# Redesigning a minibinder for a fungal CENP-V/GFA domain

One leucine on a strand of the target draws side chains from three separate parts of the starting binder. The target is a CENP-V/GFA domain-containing protein from Agaricomycetes, and the binder is a 71-residue miniprotein. All structures and changes in binding described here are computed, not measured.

Target sequence: MSSLPFHGSCLCGKVVFEVDAAPVTVSVCHCKNCKKYTGTAFTTNVVFPANSIKITKGEDLVKTYHDAVQDSGNAIPRHFCTECGAPLFNTNGDFGKTTAVFYGALDDFNVPGEAEKQPQVEYYAKDRSSWVHPLEGALQASTKPGR

Starting binder: QKTLSMDFDNPNLSDEDLKKLADFIVDSSIKRGRSEESMIMFLGQFVDTDSDNFDFLVRYARKKYDEYKAQ

Folding the sequences together gives this model.
Amino acid sequence: MSSLPFHGSCLCGKVVFEVDAAPVTVSVCHCKNCKKYTGTAFTTNVVFPANSIKITKGEDLVKTYHDAVQDSGNAIPRHFCTECGAPLFNTNGDFGKTTAVFYGALDDFNVPGEAEKQPQVEYYAKDRSSWVHPLEGALQASTKPGR
Amino acid sequence: QKTLSMDFDNPNLSDEDLKKLADFIVDSSIKRGRSEESMIMFLGQFVDTDSDNFDFLVRYARKKYDEYKAQ
């Protein structure tokens, strides 16, 4: 019972959520859509089993953008706060088995023992910005399996 | 220990490629203190968990993990 549930929130604090599961992994994504959506050179994601998120405050302020630019024809549902614009989590990951929470959206991410806080995989390494160096010890995937 | 690069766009990944992935995940999991169950969940991010390849890789990874821990 050491650290569950994890707690997350948007920038303005009006959306609050919990994650009642241990993370599967921490990942970096270099894909162009992630860069465009967040305005950053890459994203850092804490990946959880699907259906692990419970919105405890501000559910009516959460909007889903269905990012349908993916090759598979399945949209990536991107959830964000409509009041402050903060991106929170993406559902329907990894063959429908996972939800990815943006690292910065978690208020108390500190998972002792089982999952490292450092990213363990970098996806879309082919799209990494030239000034960003690969993390030592992380799997370098040119794309992402299953999407 | 090592950096592994994988091209998951290759439709003909060999058993050898999949074993390299599993070996990397086992080694990484041991070094990071991941439980066997967390290791298997991580492996499932790369291979369809409803596939025969996944069943094989789970057996392979558990064996390697147990052998490593028994040293």
């Amino acid at each position: 019972m050491s650290s569950l549930p994890f707690h997350g929130s948007c920038l303005c604090g009006k959306v609050v959520f919990e994650v009642d599961a241990a993370p599967v992994t921490v990942s970096v994504c270099h894909c162009k859509n992630c860069k465009k959506y967040t305005g950053t050179a890459f994203t850092t994601n804490v990946v959880f089993p699907a259906n692990s998120i419970k919105i405890t405050k501000g559910e009516d302020l959460v909007k889903t953008y269905h990012d349908a630019v993916q090759d598979s024809g399945n949209a990536i549902p991107r959830h964000f706060c409509t009041e402050c614009g903060a991106p929170l989590f993406n559902t329907n990951g990894d063959f429908g088995k996972t939800t990815a929470v943006f690292y910065g959206a978690l208020d108390d991410f500190n998972v002792p023992g089982e999952a490292e806080k450092q990213p363990q995989v970098e996806y879309y390494a082919k799209d990494r910005s030239s000034w960003v160096h690969p993390l030592e010890g992380a799997l370098q995937a040119s794309t992402k399996p299953g999407r | 220990q090592k950096t592994l690069s994988m091209d998951f766009d290759n439709p003909n990944l060999s058993d050898e490629d999949l074993k390299k992935l599993a070996d990397f995940i086992v080694d990484s999991s041991i070094k990071r203190g991941r439980s066997e169950e967390s290791m298997i969940m991580f492996l499932g991010q790369f291979v369809d968990t409803d596939s025969d390849n996944f069943d094989f890789l789970v057996r392979y990874a558990r064996k390697k993990y147990d052998e490593y821990k028994a040293q």

That leucine is the target's Leu139. Around it gather the binder's Leu4 and Met6 from the strand, Leu21 and Phe24 from the first helix, and Phe46 from the second. The binder's strand also pairs with the backbone of target Gln140 and Ser142, while its Arg32, Arg34 and Phe42 meet target Gln120.

## D15R/F24H/R32G/F42L

This mutant is predicted to weaken binding, and it cannot be placed reliably on the target. Binder Asp15 had no lasting contact, but Phe24 covered target Ala138 and Leu139, Arg32 hydrogen-bonded to the backbone of target Gln118, and Phe42 lay against target Thr25, Gln120 and Val121. Shrinking these three side chains together probably removes too much interface.

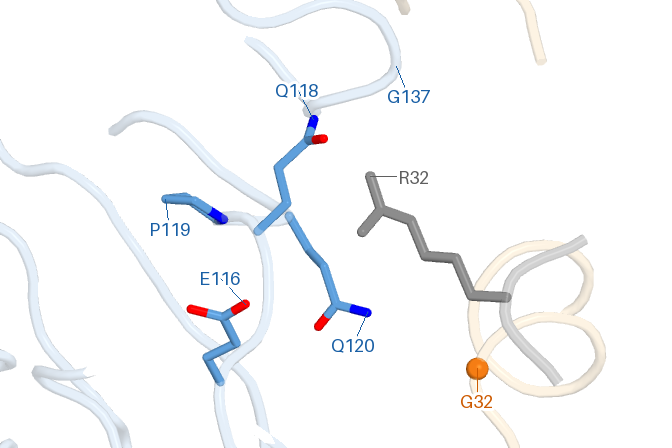
R32G near target Glu116, Gln118 and Gln120, with the old side chain gray, the new one orange and target residues blue. Dashes in these pictures mark polar contacts in a single prediction; some don't hold up in repeat predictions, and the text doesn't count them.

## F8M/D48N

Computed binding goes down with F8M/D48N. In the loop after the binder's strand, Met8 keeps the old ring's contacts with target Ala141 and Pro145 and adds Thr143. However, binder Asp7 loses its hydrogen bond to target Ser142, Arg32 leaves target Glu116, and Asn48 drops a faint contact with target Phe95. A flexible methionine may hold the loop less firmly than a ring.

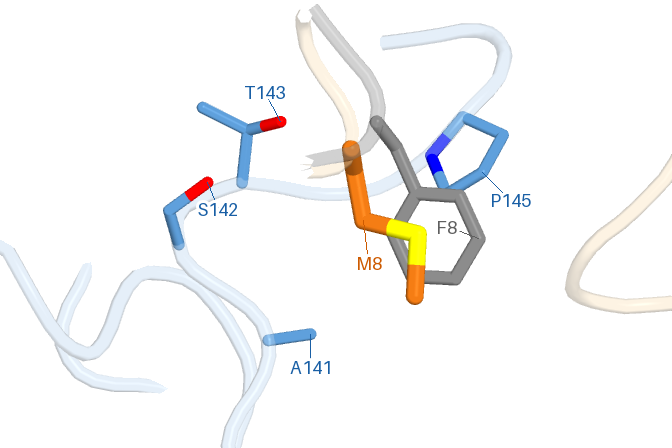
F8M beside target Ala141, Thr143 and Pro145.

## M6Q/F8L/F42L/D48V

The combination is computed to be unfavorable and gives no trustworthy model of the complex. Binder Gln6 puts a polar group where methionine touched target Leu139, and leucines replace the rings facing target Pro145 and Val121. Lost nonpolar surface is a plausible cause, though no single mutation can be blamed.

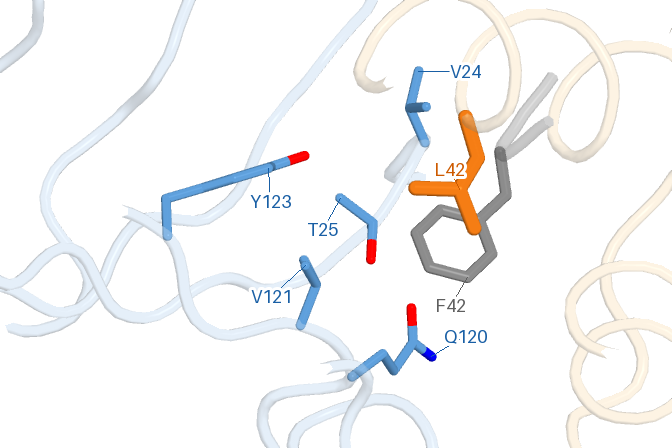
F42L near target Thr25, Gln120 and Val121.

## S38M/Q45W

These second-helix mutations are predicted to weaken binding, leaving the binder's position uncertain. Its Ser38 had no regular partner, whereas Gln45 touched target Val24 and hydrogen-bonded to target Asp94. Tryptophan may be too bulky for that space.

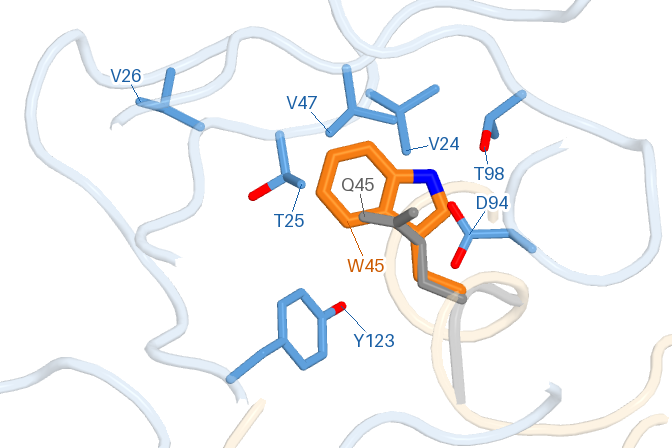
Q45W, laid onto the earlier design's pose, near target Val24, Asp94 and Thr98.

## L4N/F8A

With L4N/F8A, computed binding goes down and no dependable arrangement emerges. Binder Leu4 rested on target Leu139, and Phe8 on target Ala141 and Pro145. A polar asparagine and a tiny alanine would strip nonpolar support from both ends of the binder's strand.

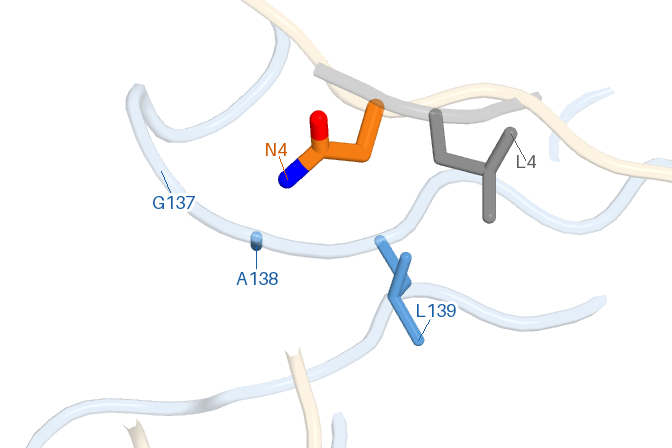
L4N beside target Gly137, Ala138 and Leu139.

## D9E/R34Y

This pair is predicted to strengthen binding greatly and becomes the best design so far. Binder Arg34, in the loop between the helices, offered a hydrogen bond to target Gln120. Tyr34 instead spreads across target Pro23, Val24, Thr25, Lys117 and Gln120 and hydrogen-bonds to the backbone of Val26. Binder Ser28 and Ser29 now bond to target Gln120, and Arg32 gains a bond to the backbone of target Pro119.

Binder Glu9 still touches target Thr143 but loses the aspartate's hydrogen bond. Tyrosine, with a broad ring and a polar tip, is therefore the likelier source of the gain, although it is not tested alone.

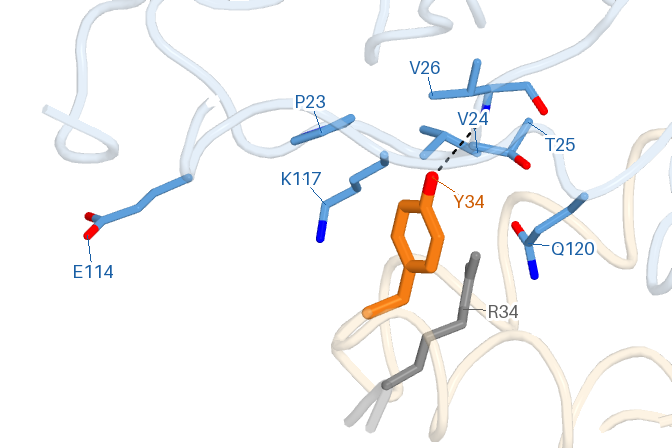
R34Y among target Pro23, Val24, Thr25, Val26, Lys117 and Gln120.

## F8Y/F46I

Computed binding goes down sharply from the new best, and the complex can no longer be modelled with confidence. Binder Phe46 spanned target Val121, Tyr123, Leu139 and Pro145. Isoleucine, branched next to the backbone, may fit poorly in that helix, or the hydroxyl of binder Tyr8 may be unwelcome near target Ala141 and Pro145.

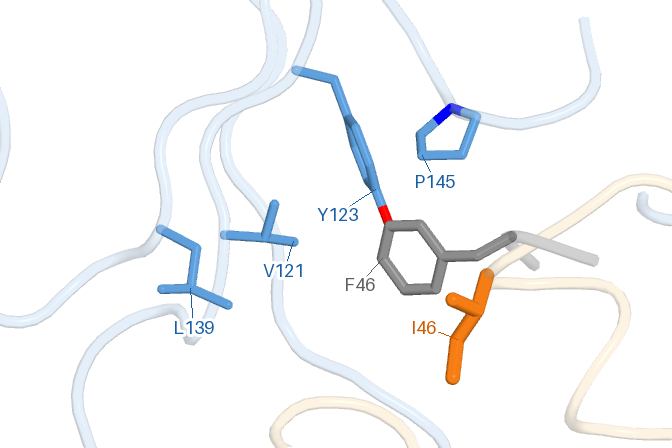
F46I near target Val121, Tyr123, Leu139 and Pro145.

## K2A/F8Q/F24W/Y34R

These mutations are computed to be strongly unfavorable, with no reliable placement. Binder Lys2 only grazed the target, but the other changes hit well-used positions. The binder gives up the Tyr34 ring, turns polar at position 8 opposite target Pro145, and brings a larger ring at position 24 toward target Leu139. Any of these could contribute.

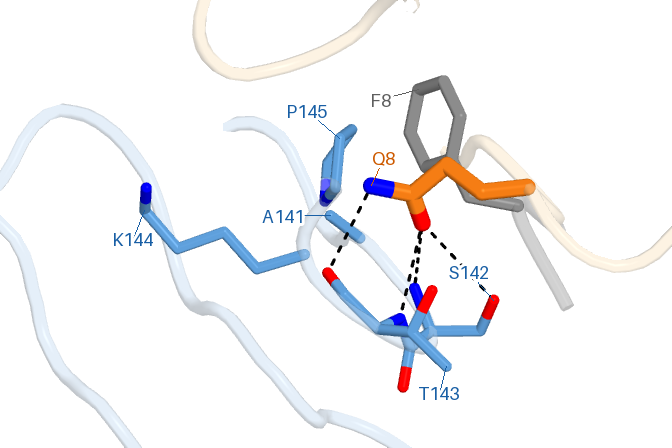
F8Q beside target Ala141, Thr143 and Pro145.

## S28T/F42L

Two conservative-looking mutations are predicted to weaken binding substantially. In the binder's first helix, Thr28 preserves serine's hydrogen bond to target Gln120. Leu42, however, keeps only target Thr25, losing Gln120 and Val121. This suggests that the site needs the reach of phenylalanine.

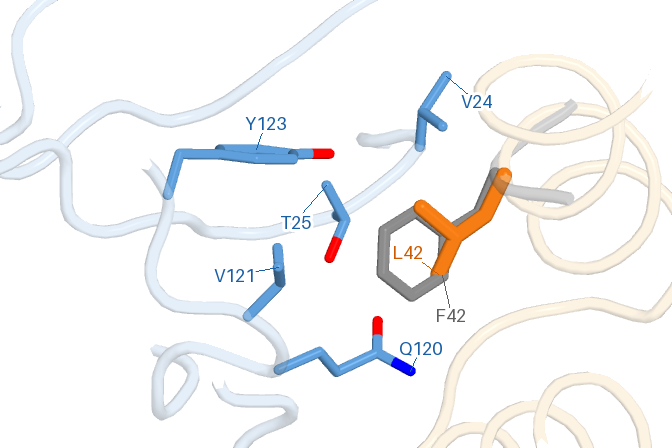
F42L near target Thr25, Gln120 and Val121.

## S28F/R32Q

Here computed binding goes down steeply, and the binder shifts. Its Ser28 and Arg32 both contacted target Gln120, with the arginine also bonding along the neighboring target backbone. Phe28 instead sits on target Gly137, Ala138 and Leu139, and Gln32 touches only Gly137. The binder's N-terminus finds new contacts, but Met6 loses its strand pairing, so the added ring apparently cannot make up for the lost anchors.

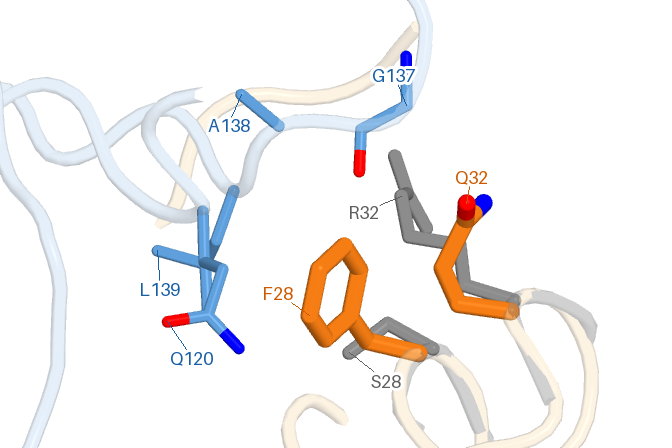
R32Q/S28F, with the old binder laid onto the new pose, near target Gln120, Gly137, Ala138 and Leu139.

## Q45I/F46L

This second-helix pair is computed to be favorable and is carried forward. Binder Ile45 gives up glutamine's hydrogen bonds to target Asp94 and Tyr123 and lies against Asp94 and Thr98. Binder Leu46 keeps only target Leu139 from phenylalanine's wider footprint. Elsewhere, binder Phe8 reaches Leu139 and Lys2 pairs with the backbone of target Gly137, while Met6 and Asp7 release target Ser142.

With so much lost, the contacts do not readily explain the gain. The nonpolar side chains may simply fit together better.

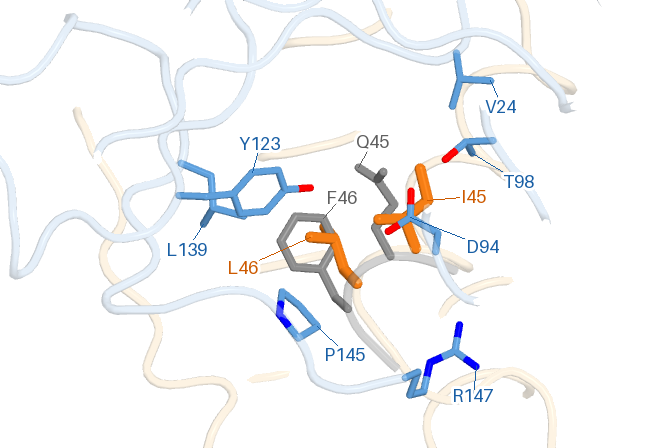
Q45I/F46L near target Asp94, Thr98, Tyr123 and Leu139.

## F42Y/V47D

The mutant is predicted to weaken binding by a wide margin. Binder Tyr42 retains the old ring's contacts and adds target Val24, while position 47, just past the helix, has no lasting contact either way. The contacts offer no explanation, though burying a hydroxyl or putting a charge in place of valine could be costly.

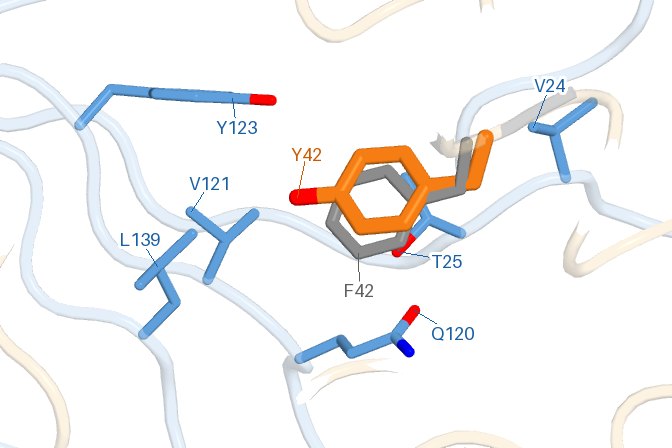
F42Y among target Val24, Thr25, Gln120 and Val121.

## Y34L/L46E

Computed binding goes down with Y34L/L46E. Binder Leu34 touches only target Pro23, losing the rest of tyrosine's footprint and its bond to target Val26. Binder Glu46 hydrogen-bonds to target Tyr123 but leaves Leu139, and Ile45 comes away from target Thr98. The new polar contact seems a poor trade for that packing.

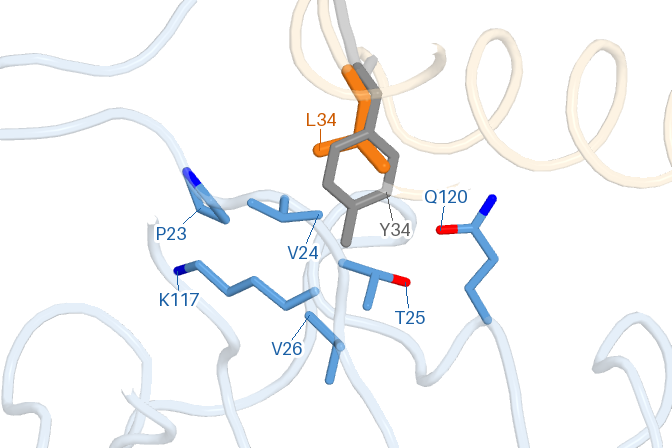
Y34L near target Pro23, Thr25, Val26 and Gln120.

## Y34Q/F42H

This pair is computed to be highly unfavorable. Binder Gln34 hydrogen-bonds to target Gln120 and the Val24 backbone, and His42 to target Thr25. Yet tyrosine's broad contact is gone, position 42 no longer reaches target Val121, and binder Ser29 and Arg32 lose hydrogen bonds. Polar groups face competition from water, which may be why these new bonds fail to replace the larger rings.

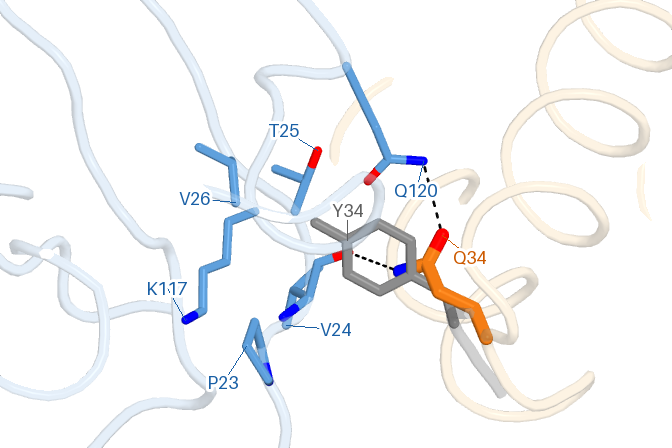
Y34Q near target Val24, Thr25 and Gln120.

## L21V/I25L

These first-helix mutations are predicted to weaken binding. The binder's shorter Val21 no longer reaches target Leu139, and Leu25 loses isoleucine's light touch on target Gln120 and Leu139. Binder Met6 regains its bond to target Ser142, but Lys2 loses its bond to target Gly137. A looser cluster around Leu139 is the likely cost.

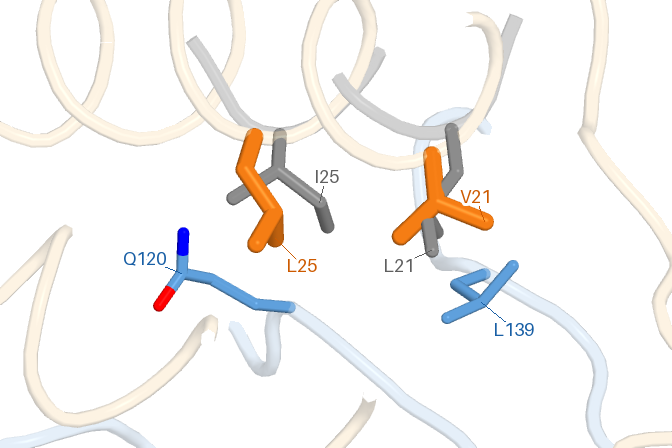
I25L/L21V near target Gln120 and Leu139.

## Q1L/P11G/L13F/T49E

Computed binding goes up, making this mutant the best design so far. In the loop after the binder's second helix, Thr49 only brushed target Lys97 and Arg147, whereas Glu49 forms a salt bridge with Lys97. Binder Leu1, Gly11 and Phe13 make no lasting target contact. The charge pair is the most visible explanation, but the other mutations could act through the binder's own fold.

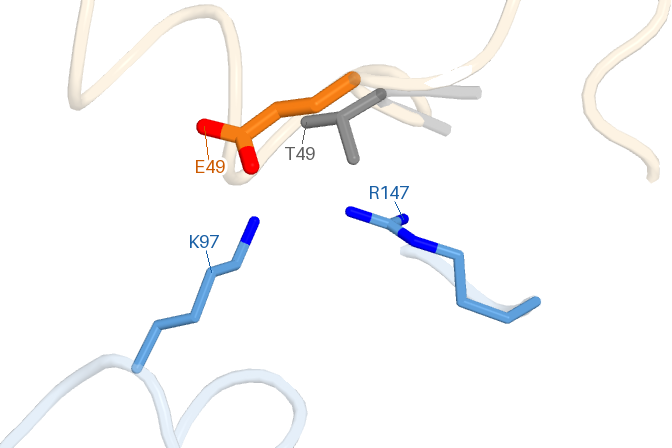
T49E near target Lys97 and Arg147.

## L4Q/M6Q/E9N/V47D

This set is predicted to weaken binding severely. Binder Gln4 loses target Leu139, and neither it nor Gln6 keeps the backbone pairing with target Gln140. Binder Lys2 and Phe8 lose contacts too, while positions 9 and 47 had little to give up. The strand's pairing probably depends on nonpolar side chains holding it in place.

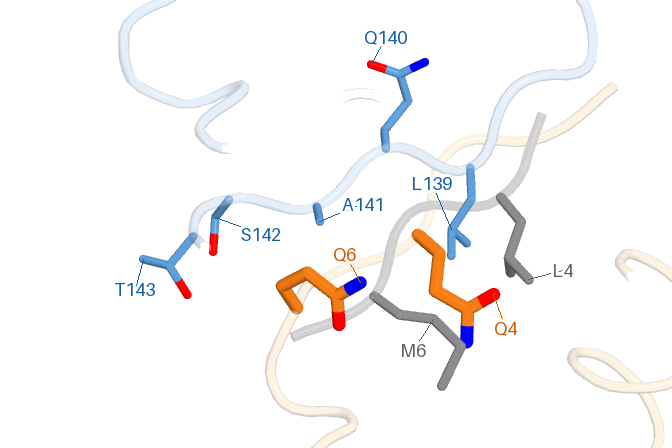
L4Q/M6Q along target Leu139, Gln140, Ala141 and Ser142.

## F24H/R32G

Revisited on the improved binder, these two mutations are computed to be unfavorable. Binder His24 still touches target Ala138 and Leu139 and bonds to the Gly137 backbone. Binder Gly32 keeps a backbone bond to target Lys117 but loses arginine's links to Gln118, Pro119, Gln120 and Gly137. The missing arginine looks like the larger cost.

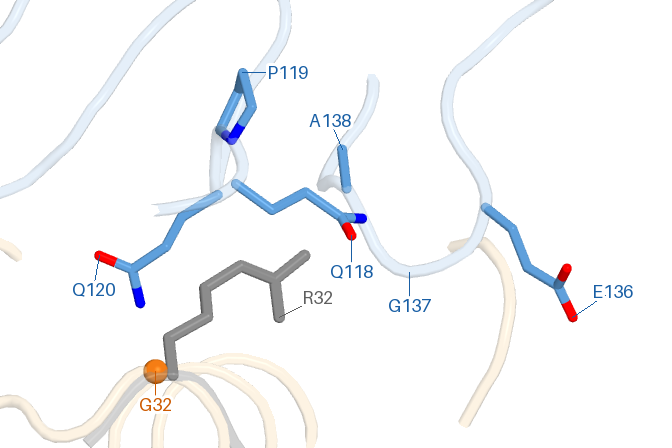
R32G near target Gln118, Pro119, Gln120 and Gly137.

## L4A/S5F/E9D/V47T

Computed binding goes down with this combination. Binder Phe5 settles on target Gln140, Asp9 bonds to target Thr143, and Met6 and Asp7 both bond to target Ser142. However, binder Ala4 and Phe8 lose target Leu139, and Gly44 loses its bond to target Lys97. Thr47 sheds only a marginal contact. Added hydrogen bonds apparently do not offset uncovering Leu139.

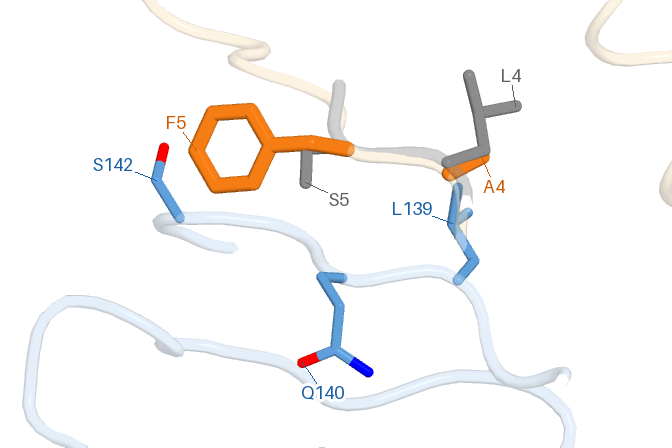
L4A/S5F beside target Leu139, Gln140 and Ser142.

## What this target asks of a binder

The best design overall combines D9E/R34Y, Q45I/F46L and Q1L/P11G/L13F/T49E. It has a confidently modelled interface and is predicted to bind far more strongly than the starting binder.

Final binder: LKTLSMDFENGNFSDEDLKKLADFIVDSSIKRGYSEESMIMFLGILVDEDSDNFDFLVRYARKKYDEYKAQ

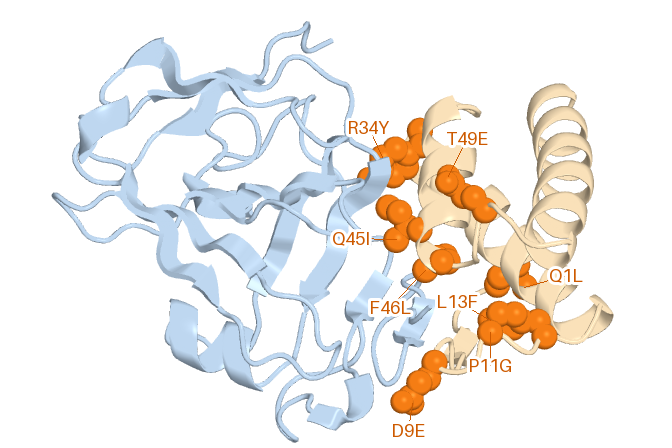
The final complex, with the target pale blue, the binder pale orange and side chains that differ from the start as orange spheres.

Every mutant changes several residues, so preferences at single positions are inferences. The predictions favor nonpolar cover for target Leu139, supplied by binder Leu4, Phe8, Leu21, Phe24 and Leu46, next to a strand that pairs with target Gln140.

Around target Gln120, they favor a tyrosine at binder position 34, a phenylalanine at 42, small hydrogen-bonding serines at 28 and 29, and a long arginine at 32 to reach the target's backbone. At the edge of the site, they favor isoleucine at binder position 45 against target Thr98 and glutamate at 49 opposite target Lys97.

The changes to avoid are shortening the side chains around target Leu139 or making them polar, adding bulk at binder position 28, and replacing the rings at binder positions 8, 34 and 42. In these predictions, extra hydrogen bonds repeatedly fail to compensate for lost packing.